A tryptophan, the only one in the target chain, lies beside a methionine on a helical surface crowded with glutamates and edged with lysines and arginines. This is the binding site on phosphoribosyl-ATP pyrophosphatase from Cutibacterium acnes, and the binder is an antibody Fv.

Target sequence: MSKTFEELFAELAIKSQTRPAGSGTVEELDRGVHAIGKKIVEEASEVWMAAEHEGNERLAEEICQEIYHLQVMMIKQGLSLDDVYKHL

Starting binder: VH: EVQLQESGTELVKPGASVKISCKASGYTFTSYPMHWVKQRPEQGLEWIGYISPKNGGAKYNEKFKVKATLTADQSSSTAYMQLNSLTSEDSAVYFCKRRTRSHRPDDYWGQGTTLTVSS VL: DIELTQSPSSLSASLGGKVTITCKASQDNLVSVGWYQHKPGKGPRLLIHYDSILAPGIPSRFRGSGSGRDYSFSISNLEGGDIATYYCLQKFFGLTFGGGTKLEIK

A model of the two together, with the target as the first chain:
């Protein structure tokens, strides 16, 4: 089952409120902006490596990971989807 | 069941060349770059570079750019490192290491190849 | 290029004790830090990734922390099997290793 960007964001927003035990999202949110930012930068490098060296299946997976960590930052900082979309 | 099997211990003379192999199994070889790392007891671990089995491209630590040549053979799922103009400073253990993706901490190393350069 | 300055270069400690190793980055814009254990005759073993997250199968007596330029790694309840050299590591396209810390247990 695939998710849209909007569906993933809604899921992460719910996780931030319900705080299920063992959630990697909750752990990352609790570590704060610095830790989330480092992950965003790391995943950008993974996207680049995948594009040049690993193939499109790997590239799609890394793009998905990048989207995920960007959304974790949006949740952490209290941004809505509209806050971001208005700049597209 | 990811395995990286390196070639055996090498004893070589100064000035010669050697080619160390790393045979991969248990995963899609062309989906992961392969790193090479040098280990000396007093100097620790040093990154040499990586090779892309997908397209043959390589990136090197500037320190090793002349010393090492990295290649890969898709048909045998084997990565290679050639070391040229050997000196005693090249005596070390050499590891191959599959690139670890940051969201998956799966970490795979070869067993190491001991290279001894002696006259 | 980022450099990782690890200290101390060697440690001696008692069984059941605790040790702490530090790793200082040359720049503030570092990606995450990992920690490796290396024993002679074996490949290095990942202990900690993403600054503080245990790798699969690693007991919680191993701990990593830090941010910015300053990172630390500790081992509690030391066992004889912990005799090894420990390295901090940054992965960003290539690999950057700290200088290593040899741990001896008396």
């Amino acid at each position: 089952m695939s998710k849209t960007f909007e569906e993933l964001f809604a899921e992460l927003a719910i996780k931030s409120q319900t705080r299920p035990a063992g959630s990697g999202t909750v752990e990352e949110l609790d570590r704060g902006v610095h830790a989330i930012g480092k992950k965003i930068v790391e995943e950008a490098s993974e996207v680049w490596m995948a594009a040049e060296h690993e193939g499109n299946e790997r590239l799609a997976e890394e793009i998905c990971q990048e989207i995920y960590h960007l959304q974790v930052m949006m949740i952490k900082q209290g941004l809505s989807l509209d806050d971001v979309y208005k700049h597209l | 069941e990811v395995q990286l099997q390196e070639s055996g211990t090498e004893l070589v003379k100064p000035g010669a060349s050697v080619k160390i192999s790393c045979k991969a199994s248990g995963y899609t070889f062309t989906s992961y770059p392969m790193h090479w790392v040098k280990q000396r007891p007093e100097q620790g671990l040093e990154w040499i570079g990586y090779i892309s089995p997908k397209n043959g491209g390589a990136k090197y630590n500037e320190k090793f750019k002349v010393k090492a040549t990295l290649t890969a053979d898709q048909s045998s799922s084997t990565a290679y490192m050639q070391l040229n103009s050997l000196t005693s400073e090249d005596s070390a253990v050499y590891f191959c290491k599959r690139r670890t993706r940051s969201h998956r901490p799966d970490d795979y190393w070869g067993q190491g190849t001991t290279l001894t350069v002696s006259s | 290029d980022i450099e990782l300055t690890q200290s101390p270069s060697s440690l001696s400690a008692s069984l059941g004790g605790k040790v702490t190793i530090t790793c200082k980055a040359s720049q503030d814009n570092l990606v995450s830090v990992g920690w490796y254990q290396h024993k002679p005759g074996k490949g290095p073993r990942l202990l900690i990734h993403y600054d503080s997250i245990l790798a699969p199968g690693i007991p919680s007596r191993f701990r990593g922390s830090g941010s910015g330029r300053d990172y630390s790694f500790s081992i509690s309840n030391l066992e004889g099997g912990d005799i090894a050299t420990y390295y901090c590591l940054q992965k960003f396209f290539g690999l950057t290793f700290g200088g290593g810390t040899k741990l001896e247990i008396k």

All structures and binding effects here, however believable, are computed and not measured. Binder residues are marked HC (heavy chain) or LC (light chain), and unmarked residues belong to the target. Numbering runs sequentially along each chain. Each variant is built on the best design so far and compared with it, and its swaps are kept only if it ranks better.

Q: HC Tyr50 in CDR-H2 rests on Met49 and His53 and hydrogen-bonds to the histidine, while LC Asp28 grazes His34. What do HC Y50R and LC D28I do?

A: The ranking is about level. The arginine keeps Met49 and forms salt bridges with Glu46 and Glu54, but nears the positive Arg58, and the isoleucine has no lasting contact. The pose shifts and contacts with His53 are lost, so gains and losses may cancel.

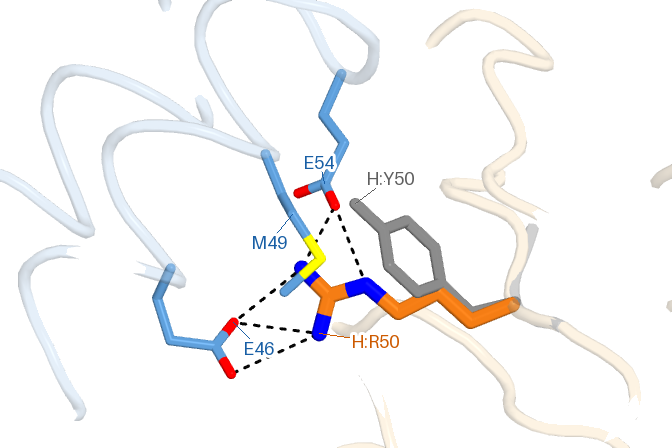
HC Y50R near target Glu46, Met49 and Glu54, with the old binder overlaid on the new pose, the old side chain gray, the new one orange and target residues blue. Dashes in these pictures mark polar contacts in a single prediction; only those that persist from model to model count as bonds in the text.

Q: HC Y50F removes the hydroxyl from that tyrosine, and HC T30S trims a residue that brushes His53 and Glu54. How does the pair fare?

A: Predicted binding hardly moves. Phenylalanine still lies against Met49 and His53, and the serine stays peripheral. The tyrosine's hydrogen bond appears dispensable.

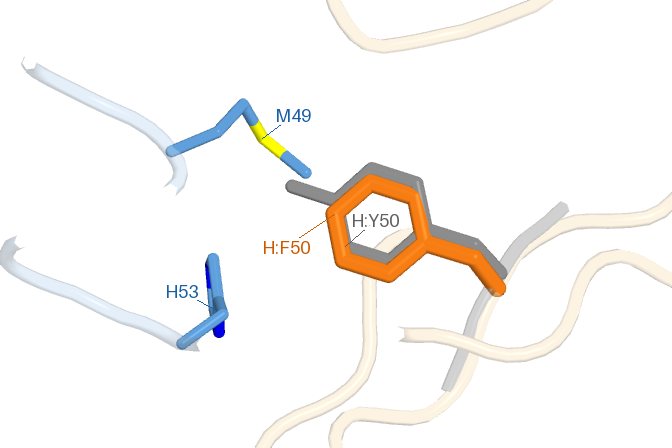
HC Y50F with target Met49 and His53.

Q: HC Arg101 in CDR-H3 forms a salt bridge with Glu54 and presses against Arg58. What follows from HC R101V?

A: This swap is predicted to boost binding and is carried forward. Valine only skims Glu46, Arg58 and Glu62, while HC Tyr32 now settles against Arg58. Relief from the neighboring positive charge probably outweighs the lost salt bridge.

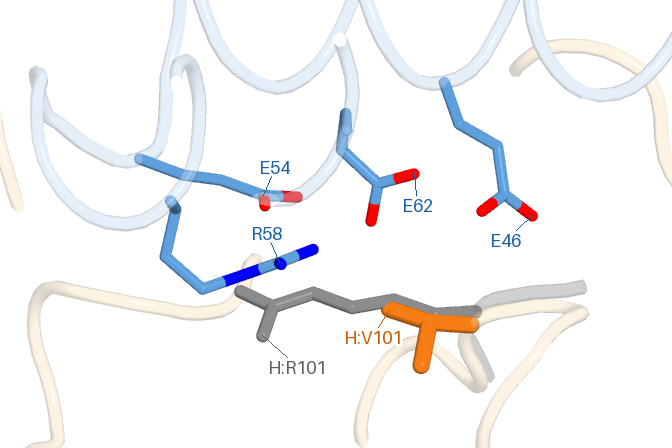
HC R101V with target Glu46, Glu54, Arg58 and Glu62.

Q: HC V101R replaces that lightly engaged valine, and LC N29I changes a CDR-L1 residue that grazes Lys38. Where does this variant rank?

A: It ranks worse. The arginine returns to Glu54 and Arg58, HC Tyr32 loses its contact, and the isoleucine remains marginal. This fits the proposed charge repulsion, though the LC swap could contribute.

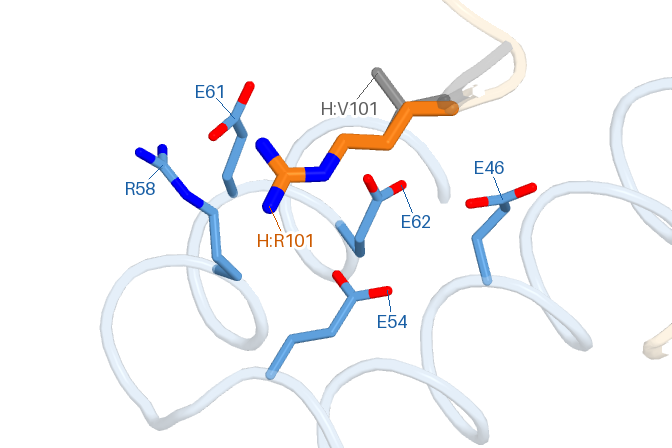
HC V101R with target Glu46, Glu54, Arg58, Glu61 and Glu62.

Q: HC Gly57 in CDR-H2 has no stable contact with the target. What is the effect of HC G57Y?

A: The calculation is indifferent. The new ring reaches His53 as HC Tyr50 lets go of it, apparently exchanging one contact for another.

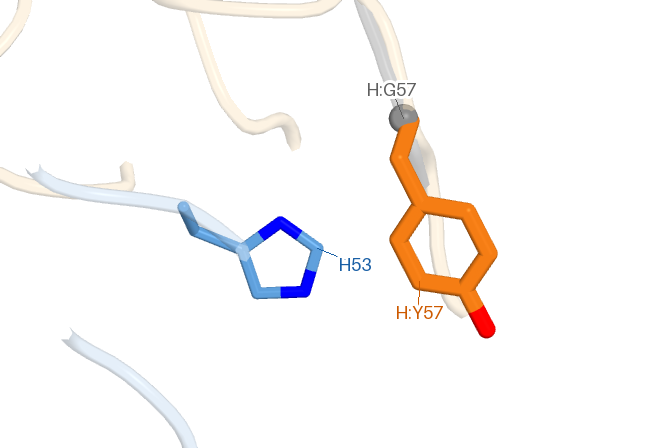
HC G57Y with target His53.

Q: HC Ser102 contacts Glu42 and hydrogen-bonds to Glu46, LC Ser32 hydrogen-bonds to Glu42, and LC Asp51 pairs with Arg31 and Lys38. What happens with HC S102W, LC S32E and LC D51Q?

A: The variant ranks far worse, and no reliable pose emerges. Bulk in a small polar spot, an acid facing Glu42 and the loss of salt bridges are all possible causes.

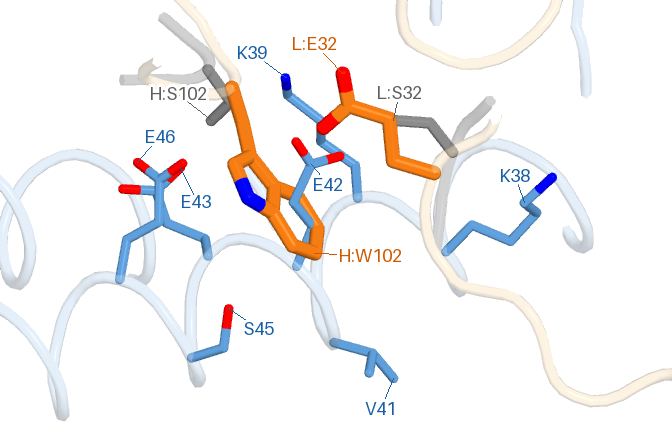
HC S102W and LC S32E, overlaid on the earlier design's pose, with target Lys38, Lys39, Val41, Glu42, Glu43, Ser45 and Glu46.

Q: HC Ser52 touches and hydrogen-bonds to His53, LC Val31 lies on Glu42, and LC Asp51 pairs with Arg31 and Lys38. How about HC S52G, LC V31I and LC D51I?

A: These are strongly disfavored, and the binder cannot be placed with confidence. Losing LC Asp51 is common to this variant and the previous one, hinting that its charge matters, but neither isolates it.

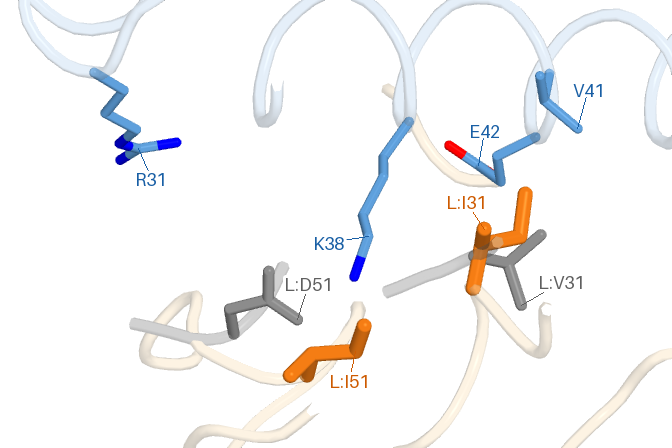
LC V31I and LC D51I with target Arg31, Lys38, Val41 and Glu42.

Q: HC Val101 skims Glu46, Arg58 and Glu62, LC Asn29 grazes Lys38, and LC Ile53 in CDR-L2 brushes Glu27 and Arg31. What comes of HC V101Y, LC N29L and LC I53D?

A: The calculation favors them, and all three are kept. Tyrosine lies against Glu46, Glu54 and Arg58 and hydrogen-bonds to Glu54, plausibly filling the space without arginine's charge. The aspartate forms a salt bridge with Arg31, while the leucine stays peripheral. HC Arg99 loses its salt bridge with Glu46. No swap can be credited alone.

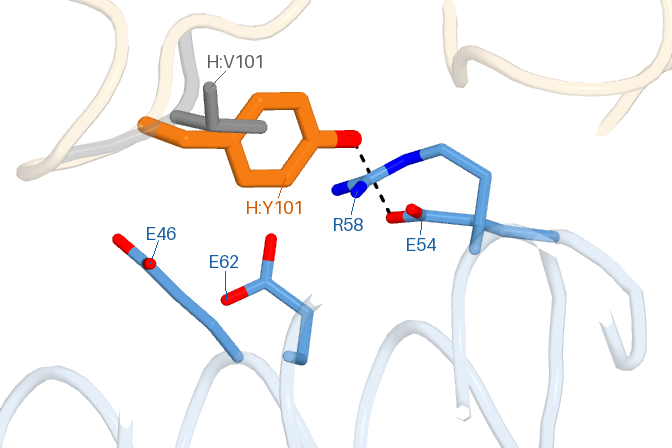
HC V101Y with target Glu46, Glu54, Arg58 and Glu62.

Q: HC Pro33 in CDR-H1 sits against Glu54. What does HC P33V bring?

A: The ranking is essentially unchanged. Valine also reaches Met49 and His53, and its backbone hydrogen-bonds to Glu54. However, HC Tyr101 no longer leans on Glu54, which may offset the gain.

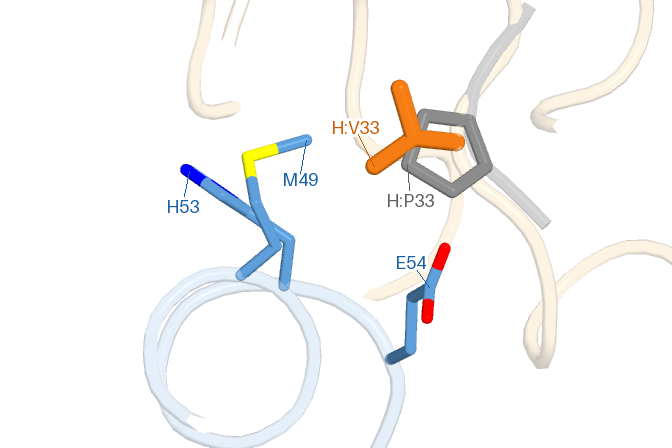
HC P33V with target Met49, His53 and Glu54.

Q: HC Ser52 hydrogen-bonds to the His53 backbone, HC Arg104 pairs with Glu61 near Arg58, and LC Leu30 grazes Lys38 and Val41. How do HC S52L, HC R104S and LC L30S fare?

A: They are predicted to diminish binding sharply. Leucine touches His53 without the hydrogen bond, HC Ser104 has no lasting contact, and LC Ser30 stays marginal. HC Asn55 also loses its bond to the Glu52 backbone. The missing polar links, including the Glu61 salt bridge, are likely contributors.

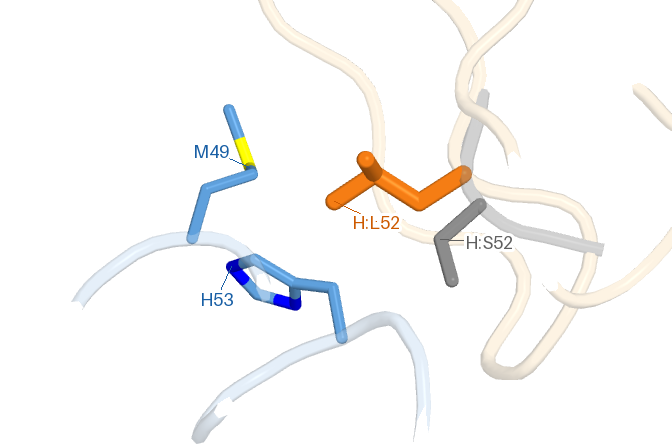
HC S52L with target Met49 and His53.

Q: LC Ser32 in CDR-L1 hydrogen-bonds to Glu42 through both backbone and side chain. What does LC S32N do?

A: It ranks worse. Asparagine still bonds to Glu42 and now touches Lys38, but the backbone bond disappears, as does that between HC Ser102 and Lys39. Even modest extra bulk seems to disturb this spot.

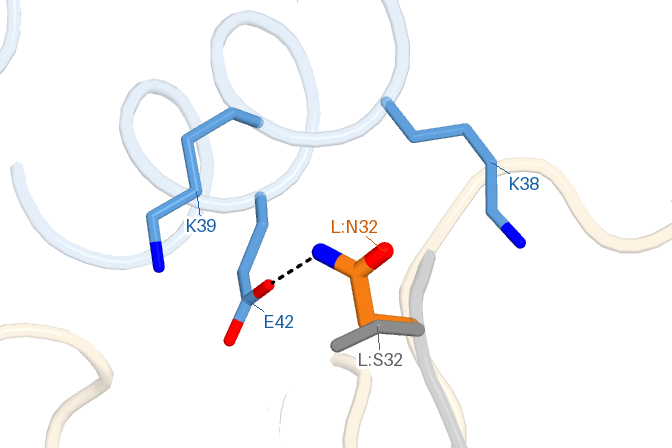
LC S32N with target Lys38, Lys39 and Glu42.

Q: HC Gly57 brushes His53, LC Tyr50 spans Arg31, Ala35 and Lys39 with hydrogen bonds to Arg31 and Ala35, and LC Lys91 pairs with Glu46. What results from HC G57R, LC Y50A and LC K91H?

A: The calculation disfavors the set. The arginine finds no steady partner, the alanine only skims Arg31 and Lys39, and the histidine grazes Glu42. Losing the aromatic surface, the salt bridge or both could explain the drop.

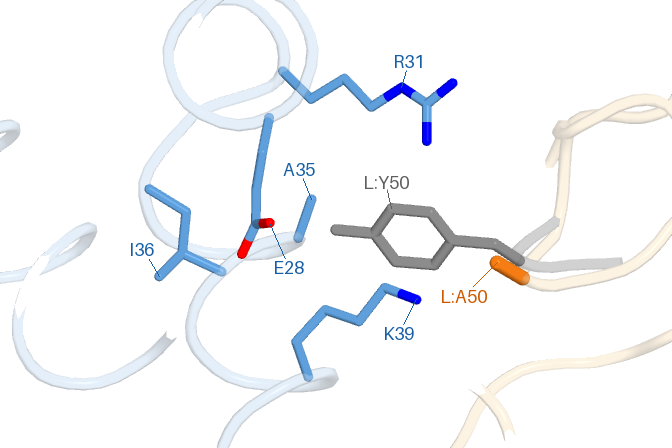
LC Y50A with target Glu28, Arg31, Ala35, Ile36 and Lys39.

Q: HC Lys54 in CDR-H2 lies along His53, Glu54 and Gly55, while LC Gly94 in CDR-L3 has no regular target contact. What about HC K54L and LC G94T?

A: This variant ranks better and becomes the best design so far. Leucine stays on His53 and Glu54, and threonine remains off the target. The lysine made no salt bridge, so a nonpolar side chain may suffice, but the contacts do not explain the gain.

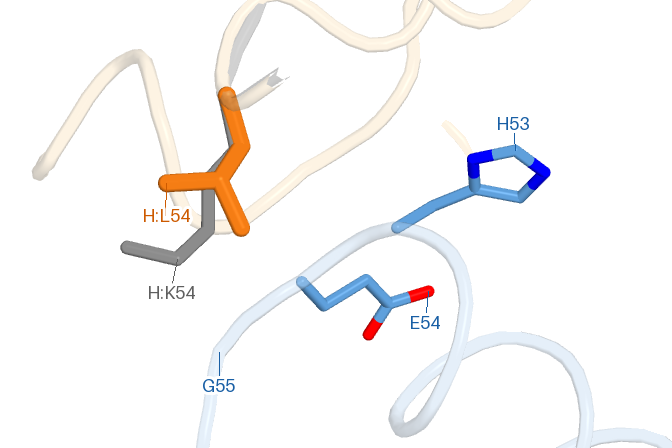
HC K54L with target His53, Glu54 and Gly55.

Q: LC Leu30 grazes Lys38 and Val41, and LC Ser32 hydrogen-bonds to Glu42. How do LC L30T and LC S32K turn out?

A: Predicted binding falls steeply, with no trustworthy pose. Lysine complements Glu42 in charge, but it is long and would lie near Lys38. Crowding would fit the asparagine result, although the threonine may share responsibility.

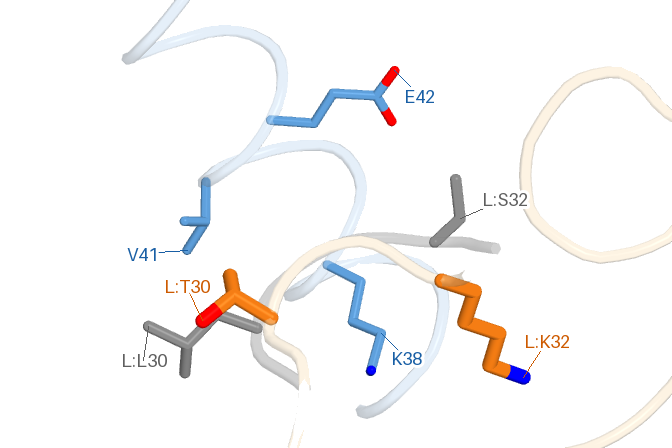
LC S32K and LC L30T with target Lys38, Val41 and Glu42.

Q: HC Arg99 in CDR-H3 rests on Met49, and LC Asp53 pairs with Arg31. What follows from HC R99V and LC D53P?

A: The pair is heavily disfavored and yields no dependable pose. Valine may be too short to reach Met49, while proline removes a salt bridge and could distort CDR-L2.

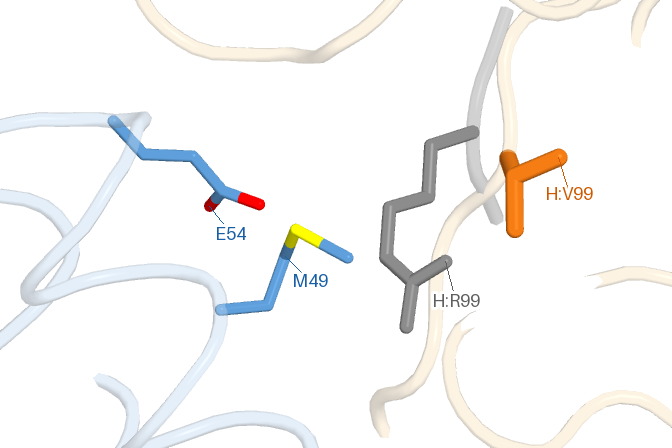
HC R99V with target Met49 and Glu54.

Q: HC Arg99 rests on Met49, and HC Tyr101 contacts Glu46, Glu54 and Arg58, hydrogen-bonding to Glu54. What do HC R99H and HC Y101W do?

A: Together they rank far worse. Histidine keeps Met49, and tryptophan extends to Met49, Ala50 and Glu62 but lacks the bond to Glu54. LC Phe93 loses Met49, and HC Ser102 loses its backbone bond to Lys39. The larger ring may displace its neighbors, or arginine's charge may be missed on this acidic surface.

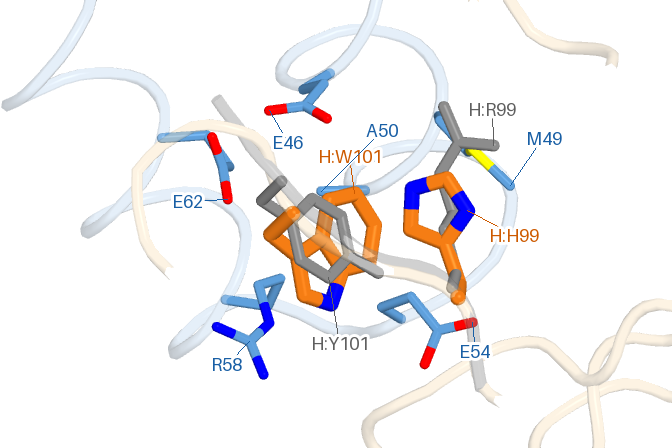
HC Y101W and HC R99H with target Glu46, Met49, Ala50, Glu54, Arg58 and Glu62.

The best design overall carries HC K54L, HC R101Y, LC N29L, LC I53D and LC G94T. It ranks far better than the start, and its interface is predicted with confidence.

Final binder: VH: EVQLQESGTELVKPGASVKISCKASGYTFTSYPMHWVKQRPEQGLEWIGYISPLNGGAKYNEKFKVKATLTADQSSSTAYMQLNSLTSEDSAVYFCKRRTYSHRPDDYWGQGTTLTVSS VL: DIELTQSPSSLSASLGGKVTITCKASQDLLVSVGWYQHKPGKGPRLLIHYDSDLAPGIPSRFRGSGSGRDYSFSISNLEGGDIATYYCLQKFFTLTFGGGTKLEIK

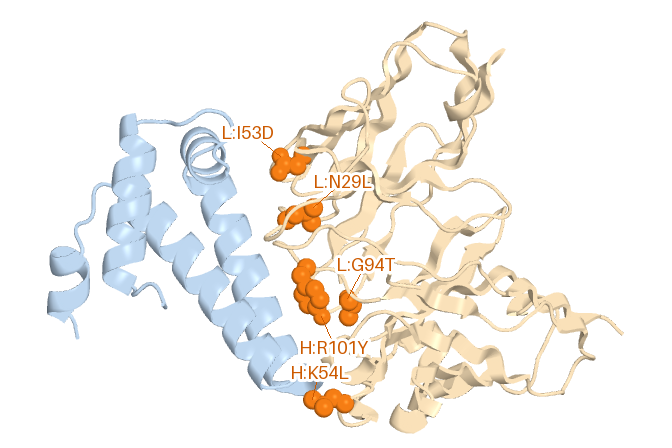
The whole final complex, with the target pale blue, the binder pale orange and side chains that differ from the start as orange spheres.

Against this target, the predictions favor an uncharged residue at HC 101 beside Arg58, with tyrosine in the best design, and a small serine at LC 32 bonding to Glu42. Evidence from combined swaps also supports keeping acids at LC 51 and LC 53 for Lys38 and Arg31, bases at LC 91 and HC 104 for Glu46 and Glu61, tyrosine at LC 50, serines at HC 52 and HC 102, and arginine at HC 99.

In the model, LC Phe92 and LC Phe93, both untested, cover the patch of Val41, Ser45, Trp48 and Met49, while HC Tyr50 and HC Leu54 lie against His53. HC 33, HC 50 and HC 57 tolerate some change. The predictions argue against arginine at HC 101, extra bulk at LC 32, and giving up established polar links simply to touch more of the target.